Substitutions in a minibinder against a PTS EIIB type-4 domain

The target is a PTS EIIB type-4 domain-containing protein from Bacillota.

Target sequence: MSLNLVRVDDRLIHGQVLLMWTKVRQGDAIILLVDDELANDPFLKEVFINAGNGLGKKVYIFTVEQAIEKVPKAISGKKKYYLISKKIEQLYLLKKKGVDFGKEIIFGTASKAEGTEKVYNNVYLSPNDMKYCEYLNAQGIDIQFKLIPDEKGLTFKEVQSNYKGG

Starting binder sequence: DLRAFFRLLRELLEREDVPPEILDAAYDVLEFMARNGNGGDREEARRLLRRFREAYRRYLRRRRRARRRSQ

Folding the sequences together gives this model.
């Protein structure tokens, strides 16, 4: 009746990686949380809908504004969902609007960009990303940085203690 | 339909405004289908993956050159 996987992945549907998560977390459908630019690109949306069909899972694509209503309704239903956010910022905004998506975030990937610092394999965070993680962690949400289920990864507190940026 | 999806991916590669991580995601999905498809679909996916991989590498090289020139 809840979200069985809440994950940040800038590839959204990260093929074989997501398949590995499906073996340890039940999910009937996938909610992708994205920015307005992606949500308003019907071609890119079709790519991800087809990807979900390949996994046997229906895909729903929402902006934060849409997710404020849609995510609580999905959680209250009978289906189990994966919630996959392109960026940590979207989960931060969703939480600021009072949406309860549970107490765990699996941070999988965030691509290198100007002003970012590598904090883990395939994860680059800006100072703003760190502030979003700090807020979410202060709300009692455990953020685990790992790509696959069997990986040790890092906790947010470990990432925070090593982060030099600013 | 796999052929329809492949056509979408080729069109995606012709766009200059697509974030690289989205292109990486599209490539990963095709690779996944190539490994995990049923019989005939798997063979077709592998053939299309080889074509897509070549085009994708060419695209990445062009994009690196364009980015360096804009700096």
């Amino acid at each position: 009746m809840s979200l069985n996987l809440v994950r940040v992945d800038d590839r959204l549907i990260h093929g074989q990686v997501l398949l590995m998560w499906t073996k340890v977390r039940q999910g009937d459908a996938i909610i992708l949380l994205v920015d307005d630019e992606l949500a308003n690109d019907p071609f890119l949306k079709e790519v991800f809908i087809n990807a979900g069909n390949g996994l046997g899972k229906k895909v729903y694509i929402f902006t934060v504004e849409q997710a404020i209503e849609k995510v609580p309704k999905a959680i209250s239903g009978k289906k189990k969902y994966y919630l996959i956010s392109k960026k940590i910022e979207q989960l931060y905004l969703l939480k600021k609007k009072g949406v309860d998506f549970g107490k765990e975030i699996i941070f999988g990937t965030a691509s290198k960009a100007e002003g970012t610092e590598k904090v883990y394999n395939n994860v680059y965070l800006s100072p703003n990303d760190m502030k979003y993680c700090e807020y979410l962690n202060a709300q009692g949400i455990d953020i685990q940085f790992k790509l696959i289920p069997d990986e040790k990864g890092l906790t947010f507190k470990e990432v925070q203690s090593n982060y030099k940026g600013g | 339909d796999l052929r329809a999806f492949f056509r979408l991916l080729r069109e995606l590669l012709e766009r200059e405004d697509v974030p690289p991580e989205i292109l990486d995601a599209a490539y990963d999905v095709l690779e996944f289908m190539a490994r995990n498809g049923n019989g005939g679909d798997r063979e077709e996916a592998r053939r299309l993956l080889r074509r897509f991989r070549e085009a994708y590498r060419r695209y990445l090289r062009r994009r690196r050159r364009a980015r360096r020139r804009s700096q």

All structures and binding effects here are inferred by computation rather than observed in experiments.

Design 1. Under A4K, E11R, A26V and R63Y, the interface with the target is predicted to become stronger. The starting binder has no reliable placement on the target, but this one does. On binder helix 1, K4 forms a salt bridge with target E46, and R11 lies against target F43. V26 on helix 2 meets target V47, while Y63 on helix 3 makes no lasting contact. Replacing two negative or neutral side chains with positive ones may suit the acidic residues nearby, though no substitution can be credited alone. This design becomes the template.

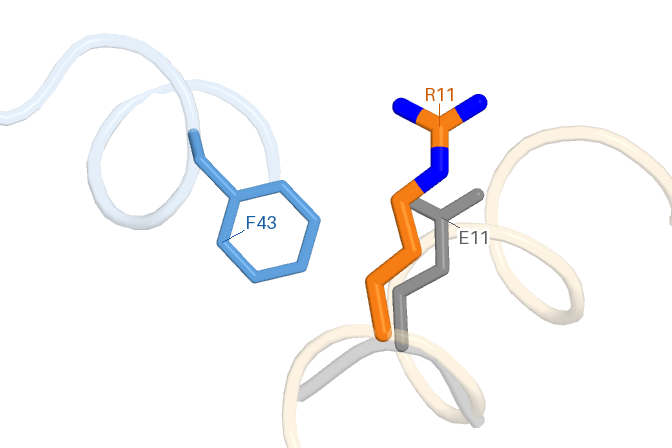
Binder E11R beside target F43, with the old side chain in gray, the new one in orange and target residues in blue. The close-ups each come from a single predicted structure, whose polar contacts are dashed; the discussion ignores those that don't recur across predictions.

Design 2. The model says F5H with E21P weakens the interface. In the template, binder F5 rests on target V47 and N50, and binder E21 pairs with target K86. After the substitutions, the binder can no longer be placed with confidence. Histidine is more polar than phenylalanine, and proline gives up the charge and constrains the backbone of helix 2, so either could be responsible. The template stays.

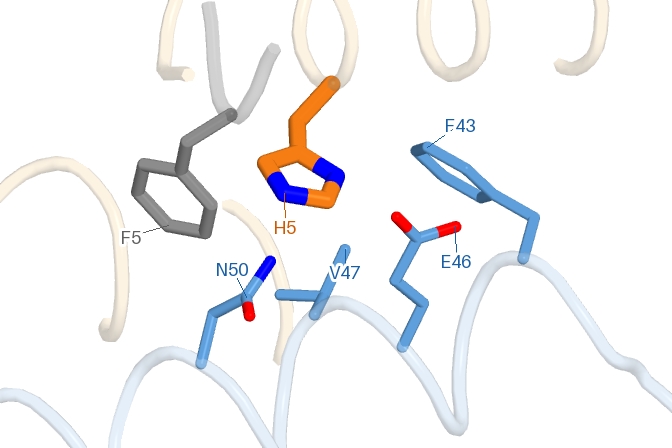
Binder F5H with target F43, E46, V47 and N50.

Design 3. What is modeled here is F32V with M33F, and it appears to enhance binding. Binder F32 spans target G15, L19, G54 and L55, while M33 has no steady partner. Afterward, the smaller V32 sits against target G15 and Q16, and F33 takes over G54 and L55. The ring in effect moves one position along helix 2, where it may fit better over the surface that glycine leaves open. Helix 1 also adjusts: binder K4 and L8 reach target N50, and F5 trades target V47 for A51. Binder V26 loses V47 as well. Both substitutions enter the template.

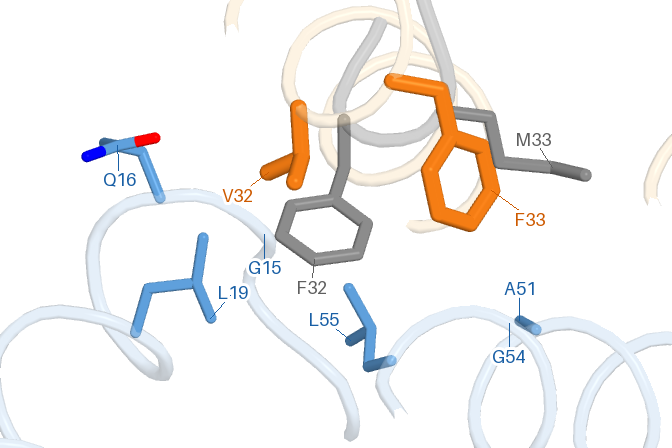
Binder F32V and M33F with target G15, Q16, L19, G54 and L55.

Design 4. The likely effect of I22V with D24Q is that binding gets neither stronger nor weaker. Binder V22 keeps the isoleucine's contact with target F48 and adds L44, so a slightly smaller hydrophobic residue seems acceptable. Binder Q24 still leans on target R11 but lacks the aspartate's salt bridge. Either both changes matter little or they cancel. Neither is carried forward.

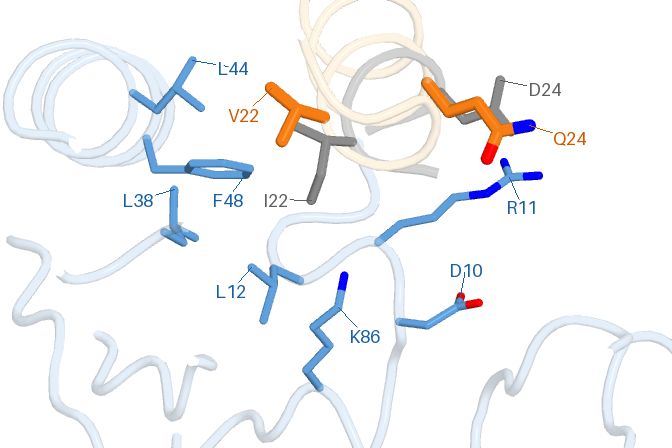
Binder I22V and D24Q with target R11, L44 and F48.

Design 5. Under F5E and F33S, the predicted interface becomes much weaker. Binder F5 covers target N50 and A51, and F33 covers target G54 and L55, but neither polar replacement holds a contact. Binder K4 and L8 also slip off target N50, and L8 off E46. Binder I22 gains target K86, but E21 comes close to the like-charged target D10. Removing both rings probably leaves too little nonpolar surface against the target helix. The template is unchanged.

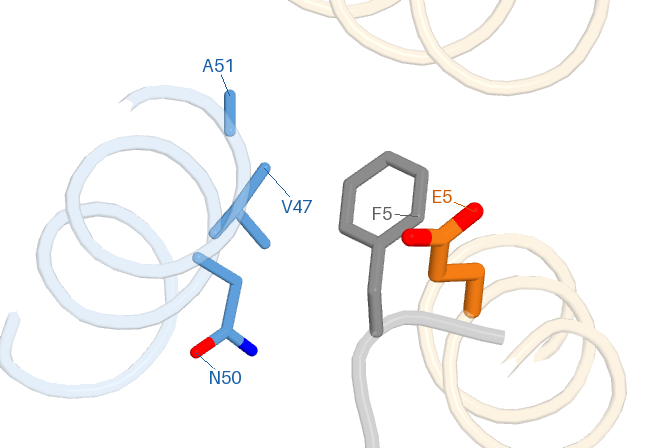
Binder F5E with target V47, N50 and A51.

Design 6. The model says D24Q with A25S strengthens the interface. Binder Q24 again gives up the salt bridge while staying against target R11. Binder S25 keeps the alanine's contacts with target R11 and F48 and adds hydrogen bonds to the backbone of target R11 and I13. Serine is small enough for the same space, and its hydroxyl can satisfy exposed backbone groups in this loop. Since D24Q brings no gain in design 4, A25S is the likelier source, although it is not tested alone. Both join the template.

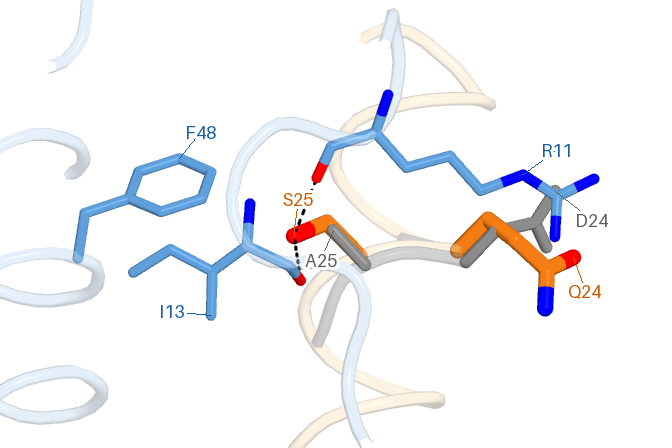
Binder A25S and D24Q with target R11, I13 and F48.

Design 7. Modeled next is F5I with R35F, which appears to impair binding severely. Binder I5 only grazes target N50 and loses the phenylalanine's contact with A51. Binder position 35 just brushes target Q16 with either side chain. Elsewhere, binder S25 no longer nestles against target R11 and F48, and K4 loosens on target E46. New contacts from binder L12 to target V47 and from E21 to target D10 and R11 do not appear to compensate. A branched side chain may lack the ring's reach at position 5, though R35F could contribute. The template stays.

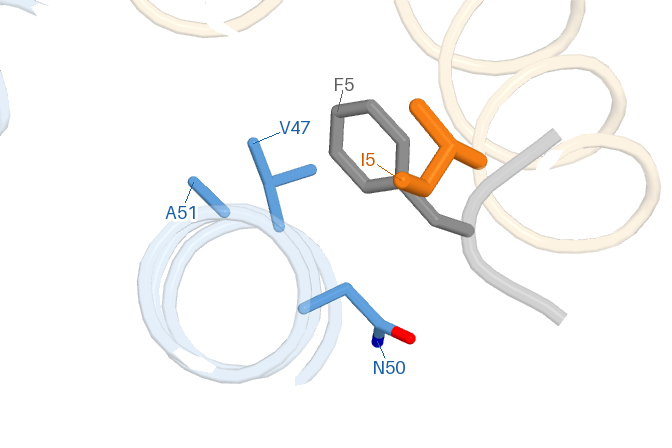
Binder F5I with target V47, N50 and A51.

Design 8. The likely effect of I22K with V29T is that binding gets far weaker. In the template, binder I22 touches target F48, and V29 sits against target I13 and A51. The new design has no dependable bound position. Both substitutions put polar groups against nonpolar surface, where they would probably shed water without finding a partner. Their separate costs are unknown, and neither is kept.

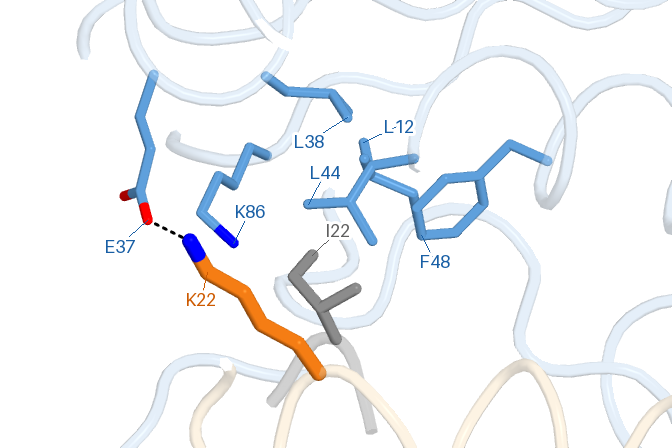
Binder I22K with target L12, L44, F48 and K86.

Design 9. Under Y59A and R67L, the interface is expected to become stronger. Both positions lie on binder helix 3, and neither has a steady target contact before or after. The contacts do not explain the gain; an effect on the binder's own fold is one possibility. This design becomes the template.

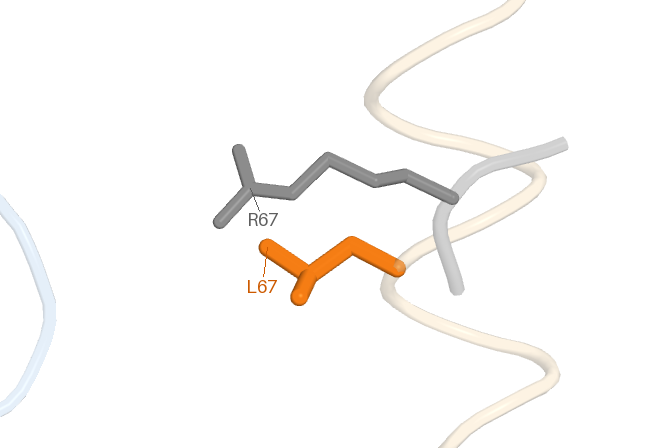
Binder R67L, with no target residue close enough to be drawn.

Design 10. The model says E21Q with N38R leaves the interface about as strong as before. Binder Q21 loses the glutamate's salt bridge with target K86, and binder loop position 38 stays clear of the target with either residue. Binder K4 also fits less closely against target E46. The K86 pairing therefore looks dispensable, perhaps because water competes for it. The template is retained.

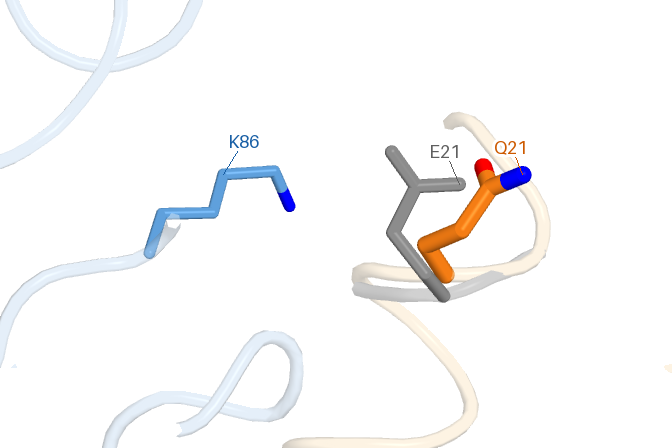
Binder E21Q with target K86.

Design 11. In this case the model contains E21Q with F52Y, and binding appears to be impaired. The salt bridge to target K86 is lost again, while binder position 52 on helix 3 has no lasting target contact in either form. Because E21Q is tolerated in design 10, suspicion falls on F52Y. Its added hydroxyl might disturb the binder's own packing, but the interface contacts do not show a cause. Neither substitution is kept.

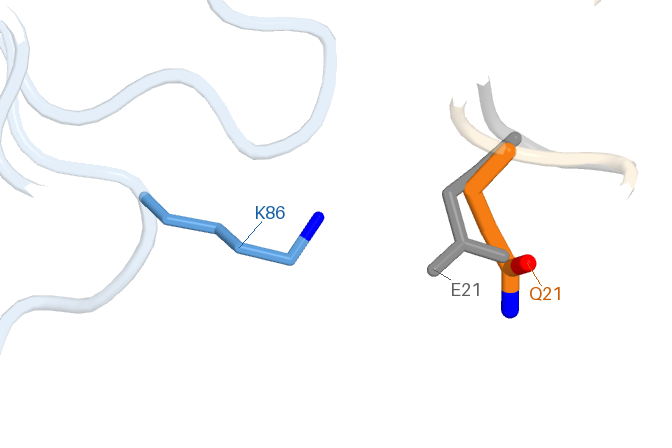
Binder E21Q with target K86.

Design 12. The likely effect of L8I with E21V is little change in binding. Binder I8 touches target F43, E46, V47 and N50, just as leucine does, consistent with their similar size and hydrophobicity. Binder V21 exchanges the K86 salt bridge for contact with target D10 and R11. Binder L12 gains target V47 and I22 gains target L44, while K4 loosens on target E46. With no net predicted gain, the template stays.

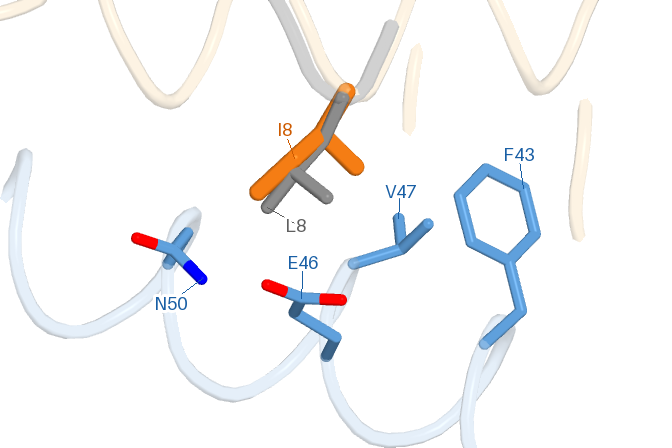
Binder L8I with target F43, E46, V47 and N50.

Design 13. Under F5I and L8M, the modeled interface becomes much weaker. Binder M8 keeps the leucine's partners, but I5 holds only target N50 and again misses A51. Binder K4 loses target N50 and E46, including the salt bridge. The repeat of the large drop in design 7 points toward F5I, although the more flexible methionine may share the blame. The template is unchanged.

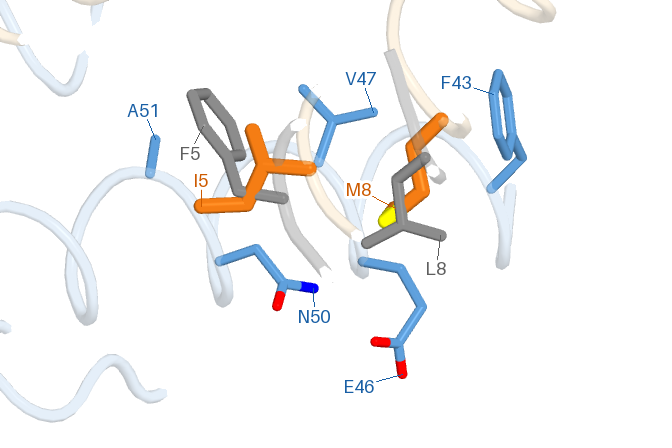
Binder L8M and F5I with target F43, E46, V47, N50 and A51.

Design 14. The model says L12M with N36A leaves the interface intact. Binder L12 touches target F43, and the longer methionine extends to L44 and V47 as well. Binder A36 gives up the asparagine's faint contact with target Q16. Touching more of the hydrophobic patch brings no evident benefit in this pairing, and neither substitution is adopted.

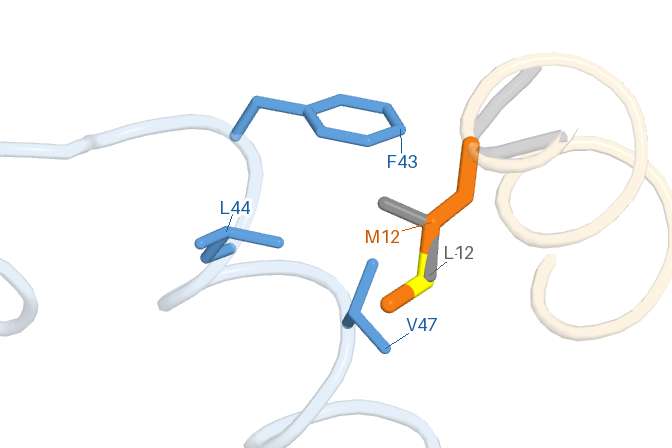
Binder L12M with target F43, L44 and V47.

Design 15. What is modeled is L8R with F33W, and it appears to impair binding sharply. Binder R8 keeps target F43 and forms a salt bridge with E46, but loses the leucine's contacts with V47 and N50. Binder W33 keeps target G54 and loses L55. Binder F5 regains target V47, while K4 loses E46 and N50, so the new salt bridge merely replaces an old one. Both larger side chains may fit their sites poorly. The template stays.

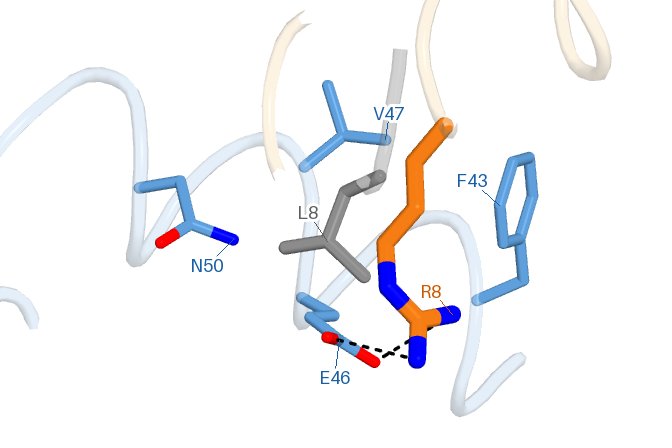
Binder L8R with target F43, E46, V47 and N50.

Design 16. The likely effect of L2F with L8Y is that binding gets much weaker. Binder F2 loses the leucine's slight contact with target G54. Binder Y8, like R8, keeps target F43 and E46 but misses V47 and N50, and binder K4 again loses E46 and N50. The shared pattern suggests that a large side chain at position 8 keeps helix 1 from seating properly, though neither design isolates it. Neither substitution is kept.

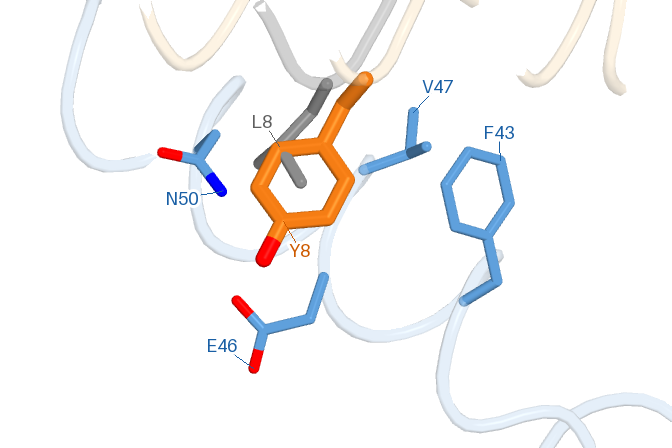
Binder L8Y with target F43, E46, V47 and N50.

Design 17. Under K4D and D28V, the interface is predicted to become neither stronger nor weaker. Binder D4 loses the lysine's salt bridge with target E46 and only skims N50. Binder V28 replaces the aspartate's salt bridge to target R11 with nonpolar contact and stays against H14. Binder S25 loses its hydrogen bond to target I13. These charge pairs seem to contribute little, unless the valine offsets their loss. The displacement of K4 in designs 13, 15 and 16 may thus be a symptom of poor fit more than its cause. The template stays.

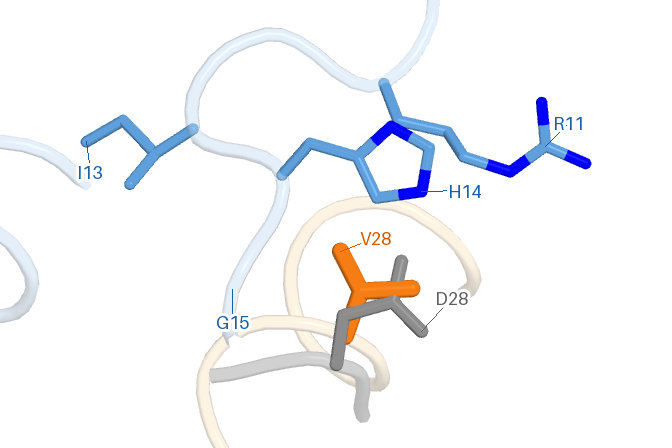
Binder D28V with target R11, I13, H14 and G15.

The best design overall is design 9, which carries A4K, E11R, D24Q, A25S, A26V, F32V, M33F, Y59A, R63Y and R67L. It is predicted to bind far better than the starting binder, and its interface is modeled with confidence.

Final binder sequence: DLRKFFRLLRRLLEREDVPPEILQSVYDVLEVFARNGNGGDREEARRLLRRFREAYRRALRRYRRALRRSQ

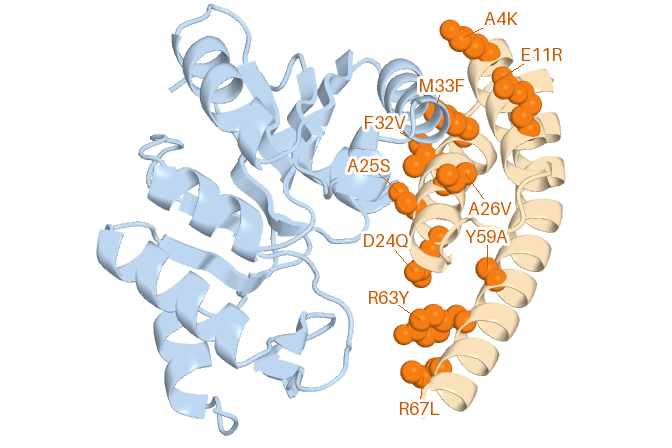
The whole final complex, with the target in pale blue, the binder in pale orange and the side chains that differ from the start as orange spheres.

The predictions favor a binder that covers the target's helical surface from F43 to L55 with closely fitted nonpolar side chains. On helix 1, that means phenylalanine at position 5 against target N50 and A51, leucine or isoleucine at 8 against target F43, E46, V47 and N50, and leucine or methionine at 12 against target F43. On helix 2, it means isoleucine or valine at 22 against target F48, and valine at 29 against target I13 and A51. Binder V32, which in the final model reaches target G15, Q16, L19 and L55, works alongside F33 over target G54 and L55.

At the target loop, the predictions favor a small hydrogen-bonding residue, binder S25, facing the backbone of target R11 and I13. Salt bridges from binder K4, E21 and D28 to target E46, K86 and R11, respectively, appear replaceable, and the one from binder R15 to target D41 is untested. Although the evidence comes from combined substitutions, the predictions argue against replacing binder F5, putting arginine or tyrosine at 8, introducing polar residues at 22, 29 or 33, enlarging F33 to tryptophan, or changing F52 to tyrosine.